Editing a minibinder against Ribonuclease H

A tryptophan on a strand, flanked by helices bearing several basic side chains, is the landmark of this site on Ribonuclease H from Zymomonas mobilis subsp. mobilis. The binder is a 66-residue minibinder. All structures and binding outcomes here come from computed models of the complex and were not measured.

Target sequence: MPDSSTQDKIVMIATDGACKGNPGFGGWGALLRYQGHEKAISGSENPTTNNRMELQAVIEALSCLKKPCQIELSTDSKYVMDGLTRWIHGWQKNGWLTAAKKPVKNADLWKQLLALTRQHDIAWKWVKGHAGHPDNERADQLASDAAIALMQQEKA

Starting binder: LDALIERYLAQLEPPAREYYEELRRRARRGGEEALTEFRQSLLIIGVPREIVEEVRRRYEALARAQ

Computed backbone of the complex, before any changes:
Amino acid sequence: MPDSSTQDKIVMIATDGACKGNPGFGGWGALLRYQGHEKAISGSENPTTNNRMELQAVIEALSCLKKPCQIELSTDSKYVMDGLTRWIHGWQKNGWLTAAKKPVKNADLWKQLLALTRQHDIAWKWVKGHAGHPDNERADQLASDAAIALMQQEKA
Amino acid sequence: LDALIERYLAQLEPPAREYYEELRRRARRGGEEALTEFRQSLLIIGVPREIVEEVRRRYEALARAQ
């Protein structure tokens, strides 16, 4: 029965970002589950972009963890997926520049994310949006609600 | 183990594959930071955790033997 103790130590994370406009009112949301416990976190920003909020959600979720963890992290963000699987290695080699020798967009957040990923063992679960992933639907709602709340607050 | 890892790396586009291969070489020579980065990169491209942990153990043993 040695396998059951390893399964009990995995943190399940779902993240999402939302933004009204580009730039506009944005929100990020994350849901963390560990050994039957659940934590929901969210935040907002204006002005921002959807891509920044998707990155922020992952950063904030990982920042909640006080010790090195084994993590299964799910996101439907193509931007996060493409960055981590295709782009980030070139950016590190060339000093965070695009092919046109301009600073990589959102390099500040990419650097923060990379540092956090080095502290943990993260199995990335690249999910398709609206494919029936309840935790990601909840993370989406957290992000959307945060963006809307900030928009309403600023109109008041 | 090596053949399995090579199958995962062979699925990468050439620029990324060359980066992973260089990282693998550095990790095999005992670079602790390179090993950490290589492990994380394998997790990103879908290598199962059990296999990644076995890579860590084997490469750390290689470093001690050098």

Each candidate is made by editing the parent sequence, meaning the best binder so far, and is compared with it.

1. Q: If Q to L at position 40 were the only edit, would predicted binding remain the same? A: No, it would decrease. A polar amide on binder helix 3 becomes a hydrophobic side chain. Neither version docks reliably, so contacts cannot explain the drop. The edit is discarded.

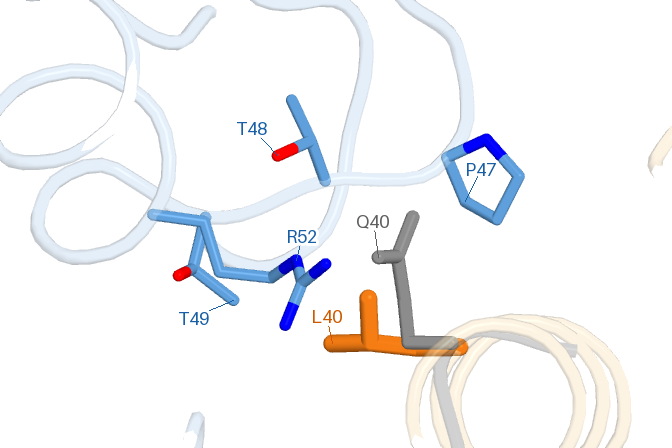
Q to L at position 40 near target P47, T48, T49 and R52, with the old binder overlaid on the new pose, the old side chain gray, the new orange and target residues blue. Dashes in these pictures mark polar contacts in a single prediction; the text counts only contacts that most of the models share.

2. Q: Is Y to S at position 20 favourable or unfavourable for predicted binding? A: Neither; it looks neutral. With or without this aromatic ring on helix 2, the binder has no dependable placement on the target. The parent sequence keeps Y20.

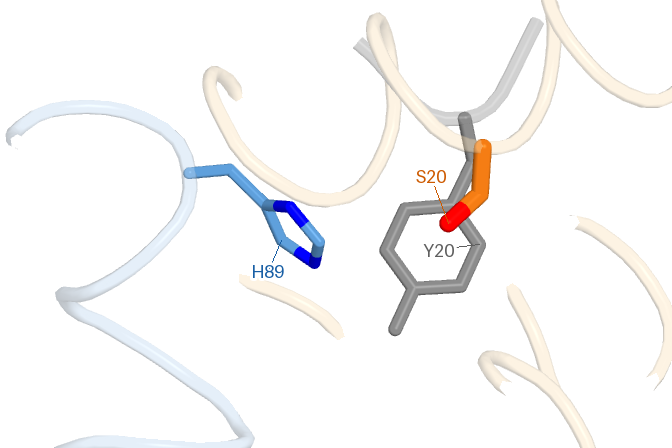
Y to S at position 20, with target H89.

3. Q: Is S to F at position 41 predicted to strengthen or weaken binding? A: It is predicted to strengthen it. The binder now settles into a credible pose, with F41 on its helix 3 just brushing target L84. So light a contact hardly explains the gain, though a large hydrophobic ring may help organise this face of the binder. F41 is carried forward.

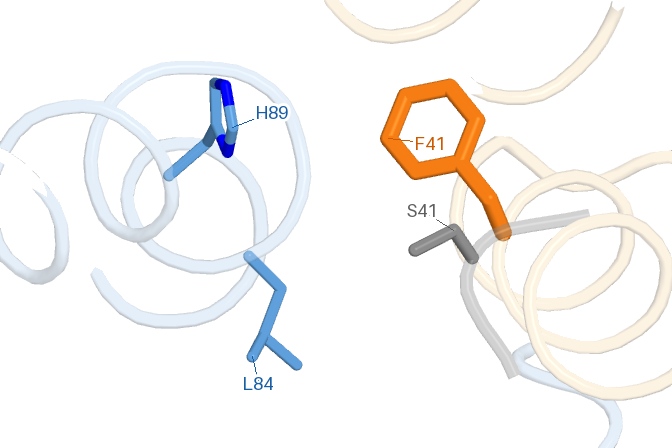
S to F at position 41, with target L84 and H89.

4. Q: Would the binder bind better or worse after R to E at position 39? A: Far worse, according to the prediction. R39 on binder helix 3 forms a salt bridge with target D121. Glutamate would set one negative charge against another, which probably explains why reliable docking is lost. R39 stays.

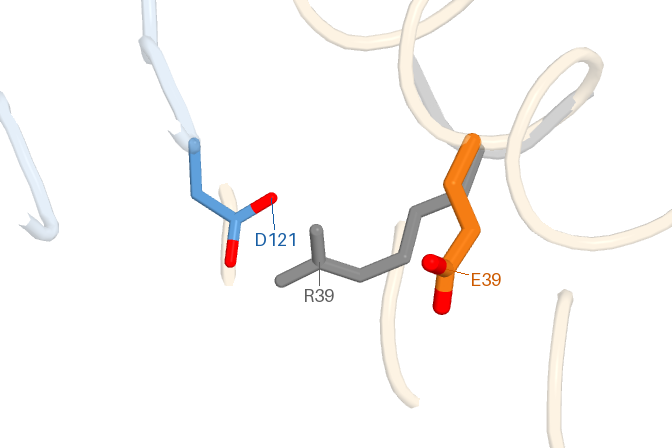
R to E at position 39, with target D121.

5. Q: Consider Y to S at position 19. Does it raise, lower or preserve modelled binding? A: It preserves it. Serine on binder helix 2 rests against target H89, as tyrosine does. Binder P15, A16 and E22 also gain packing against target R86, T85 and H89, respectively, without a net benefit. The parent sequence is unchanged.

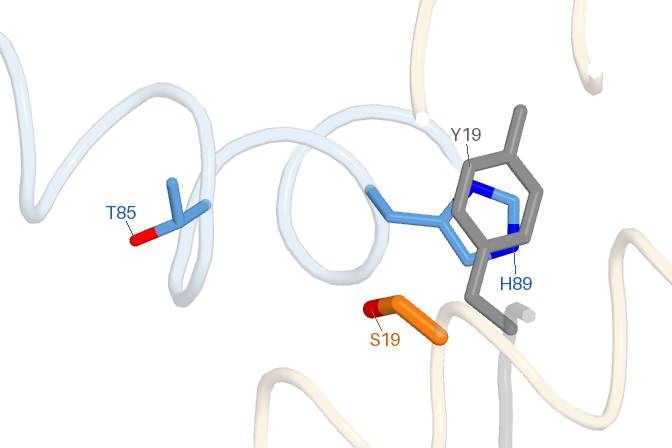
Y to S at position 19, with target T85 and H89.

6. Q: What is your best estimate of how Y to P at position 19 affects binding? A: Binding is preserved, by the computed estimate. Proline still lies against target H89. Binder L12 gains contact with target T85, while binder E13 makes a backbone hydrogen bond to target R86 and binder P14 leans on that arginine. Proline often disrupts helices, but it seems tolerated here, and the ring again appears dispensable. Y19 remains.

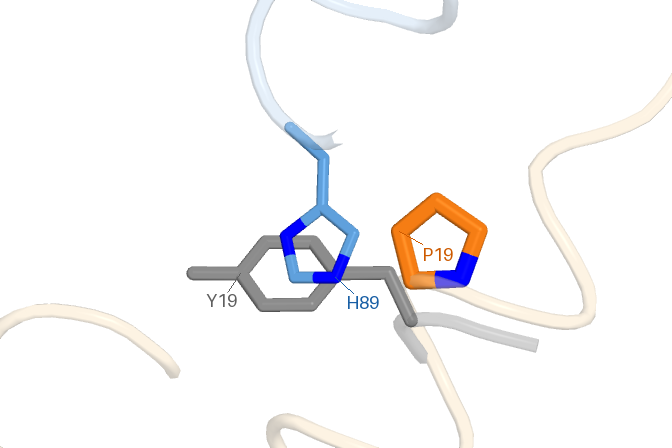
Y to P at position 19, with target H89.

7. Q: With A to D at position 16 and R to K at position 49, would predicted binding remain the same? A: No, it would fall sharply. In the parent sequence, A16 on helix 2 grazes target T85 and R86, while R49 on helix 4 hydrogen-bonds to the backbone of target I71 and pairs with target D121. The candidate has no trustworthy pose. Lysine may fail to bridge both partners, or aspartate may fit poorly where alanine sits, but the effects cannot be separated. Both edits are dropped.

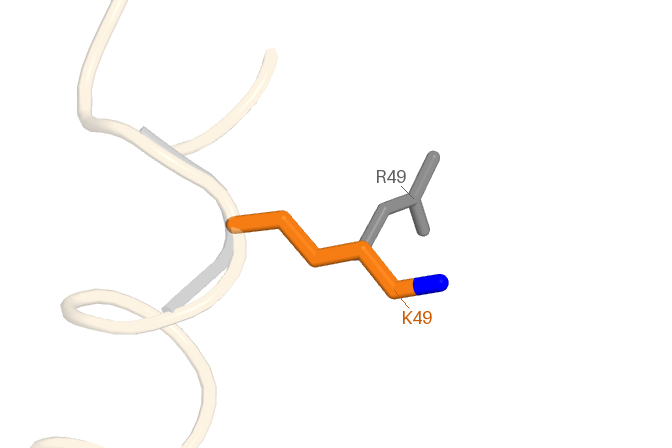
R to K at position 49, with the old binder overlaid on the new pose and no target residue near enough to draw.

8. Q: Are R to E at position 39 and I to A at position 44 together favourable or unfavourable for binding? A: Strongly unfavourable, as modelled. I44 on binder helix 3 nestles against target L84, T85 and W124 and makes a backbone hydrogen bond to target W126, while binder R39 pairs with target D121. The candidate no longer docks convincingly. Alanine offers less hydrophobic surface, but the charge reversal is already very damaging alone, so alanine's share is unknown. Neither edit is kept.

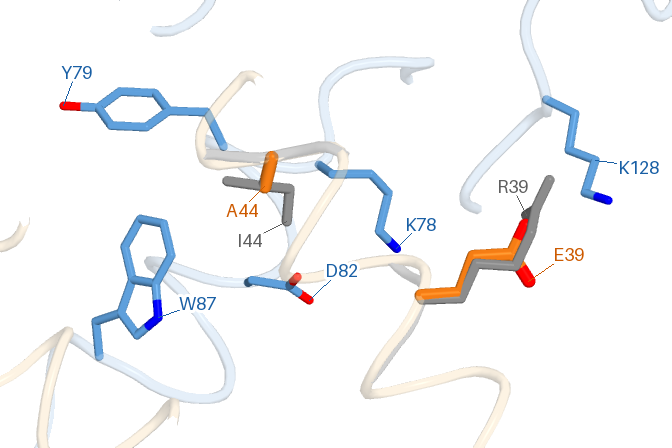
I to A at position 44 and R to E at position 39, with the old binder overlaid on the new pose and target K78, Y79, D82, W87 and K128.

9. Q: Is E to M at position 22 predicted to strengthen or weaken binding? A: Neither; predicted binding stays about the same. Binder helix 2 loses its salt bridge to target K93, and methionine finds no lasting partner. Binder L43 gains a main-chain hydrogen bond with target W124, so the bridge may be either minor or compensated for. E22 is retained.

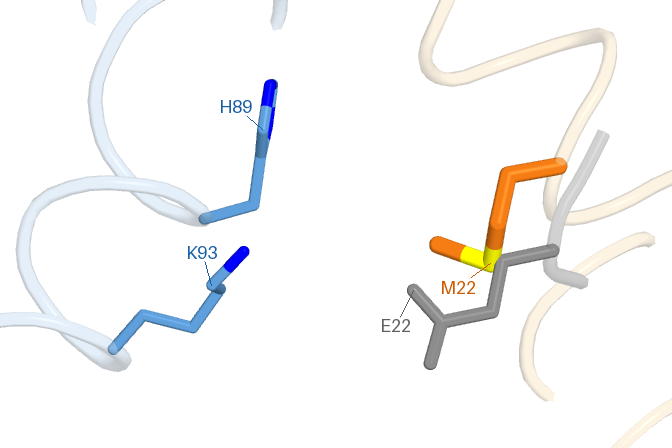
E to M at position 22, with target H89 and K93.

10. Q: Would the binder be expected to bind better or worse after P to E at position 15? A: Far better. Proline on binder helix 2 only skims target R86, whereas glutamate lies against it and forms a salt bridge. Binder A16 and F41 also gain packing against target T85, and binder L43 bonds backbone to backbone with target W124. Matching the arginine's charge plausibly seats the whole interface more snugly. E15 joins F41 in the parent sequence.

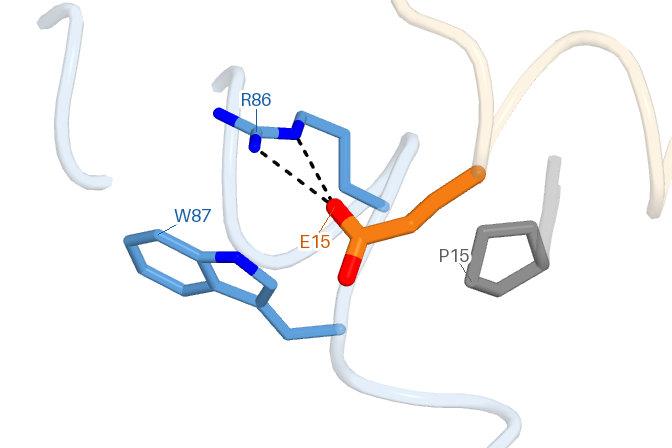
P to E at position 15, with target R86 and W87.

11. Q: Consider R to A at position 58. Does it raise, lower or preserve predicted binding? A: It preserves it. Neither side chain at this position on binder helix 4 engages the target consistently, which fits the neutral result. Binder A16, I45 and R49 pick up contacts with target R86, T85 and A123, respectively, to no clear advantage. The edit is not adopted.

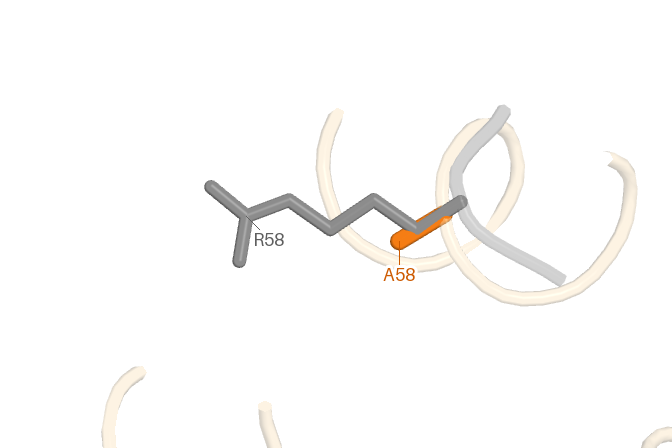
R to A at position 58, with no target residue near enough to draw.

12. Q: Would you estimate that I to M at position 44 with G to F at position 46 strengthens, weakens or preserves binding? A: The pair greatly weakens it, by the computed estimate. Of binder I44's contacts, methionine keeps only target L84. Binder G46, in a loop, just reaches target W124 and W126, whereas phenylalanine spreads across both, plus target T75, M81, L84, T85 and K125. The pose shifts: binder Q11 meets target T85 and binder E13 pairs with target R86, but binder E15 trades its packing and salt bridge with that arginine for contact with target G90, and binder A16 leaves target T85. The ring may pry the binder out of place, though neither edit is tested alone. Both are discarded.

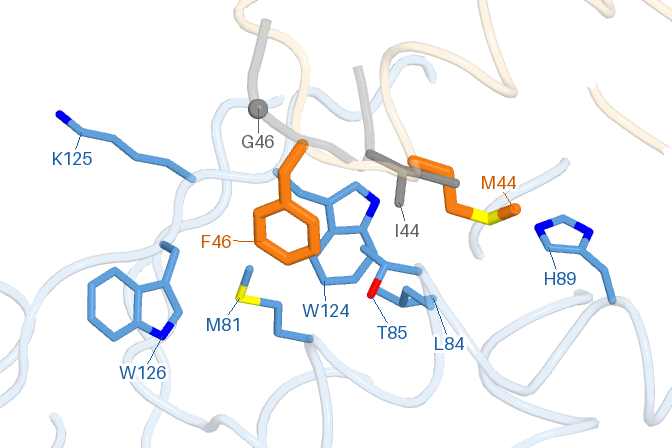
G to F at position 46 and I to M at position 44, with target M81, L84, T85, H89, W124, K125 and W126.

13. Q: If E to A at position 18 and Q to R at position 40 were the only differences, would predicted binding remain the same? A: No, it would increase. Position 18 on binder helix 2 has no persistent target contact before or after. Binder Q40 has none either, and R40 sits near target R118, a like charge that would normally repel it. The contacts do not explain the gain, and neither edit can claim it alone. Both are carried forward.

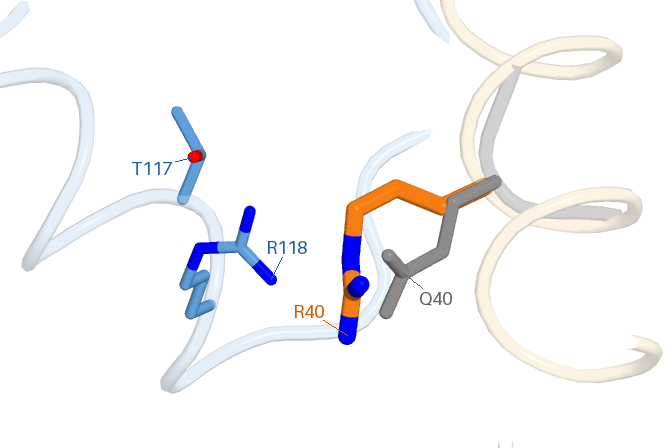
Q to R at position 40, with target T117 and R118.

14. Q: In this new parent sequence, are R to E at position 39 and I to A at position 44 favourable or unfavourable for predicted binding? A: Strongly unfavourable again. Reliable docking disappears, and with it binder R39's bridge to target D121 and binder I44's contacts with target L84, T85, W124 and W126. The intervening gains apparently cannot offset this pair, and it is rejected.

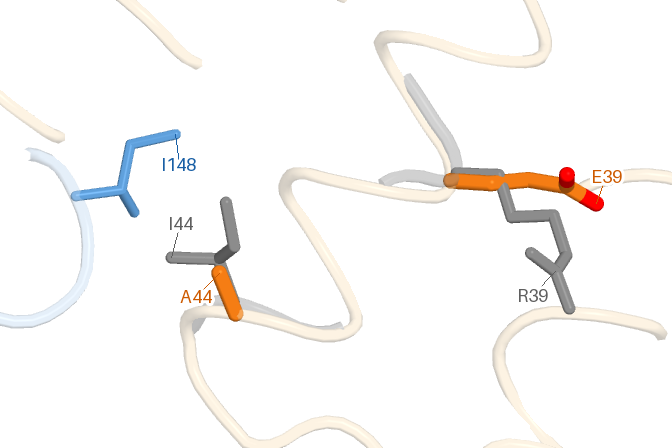
I to A at position 44 and R to E at position 39, with the old binder overlaid on the new pose and target I148.

Candidate 13 is the best overall, carrying P to E at position 15, E to A at position 18, Q to R at position 40 and S to F at position 41. It is predicted to bind far better than the start, through a confidently modelled interface.

Final binder: LDALIERYLAQLEPEARAYYEELRRRARRGGEEALTEFRRFLLIIGVPREIVEEVRRRYEALARAQ

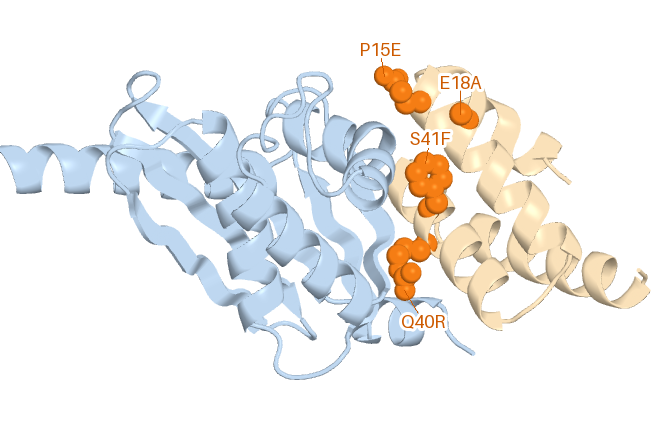
The final complex, with the target pale blue, the binder pale orange and side chains that differ from the start as orange spheres.

The predictions favour a hydrophobic centre bordered by matched charges. At the centre, they favour an aromatic binder F41 against target T85 and H89. Beside it, aliphatic binder L43 covers target I122 and A123, and binder I44 covers target L84, T85 and W124, each adding a backbone hydrogen bond to the target strand. The best-supported charges are an acidic side chain at binder position 15, facing target R86, and arginine at binder position 39, facing target D121. Binder R49 shares that aspartate, and binder E37 pairs with target R118. Binder A18 and R40 are favoured as a pair, while positions 19, 22 and 58 tolerate the edits tried. The predictions argue against glutamate at binder position 39, D16 combined with K49, M44 combined with F46 and, in the starting design at least, leucine at position 40.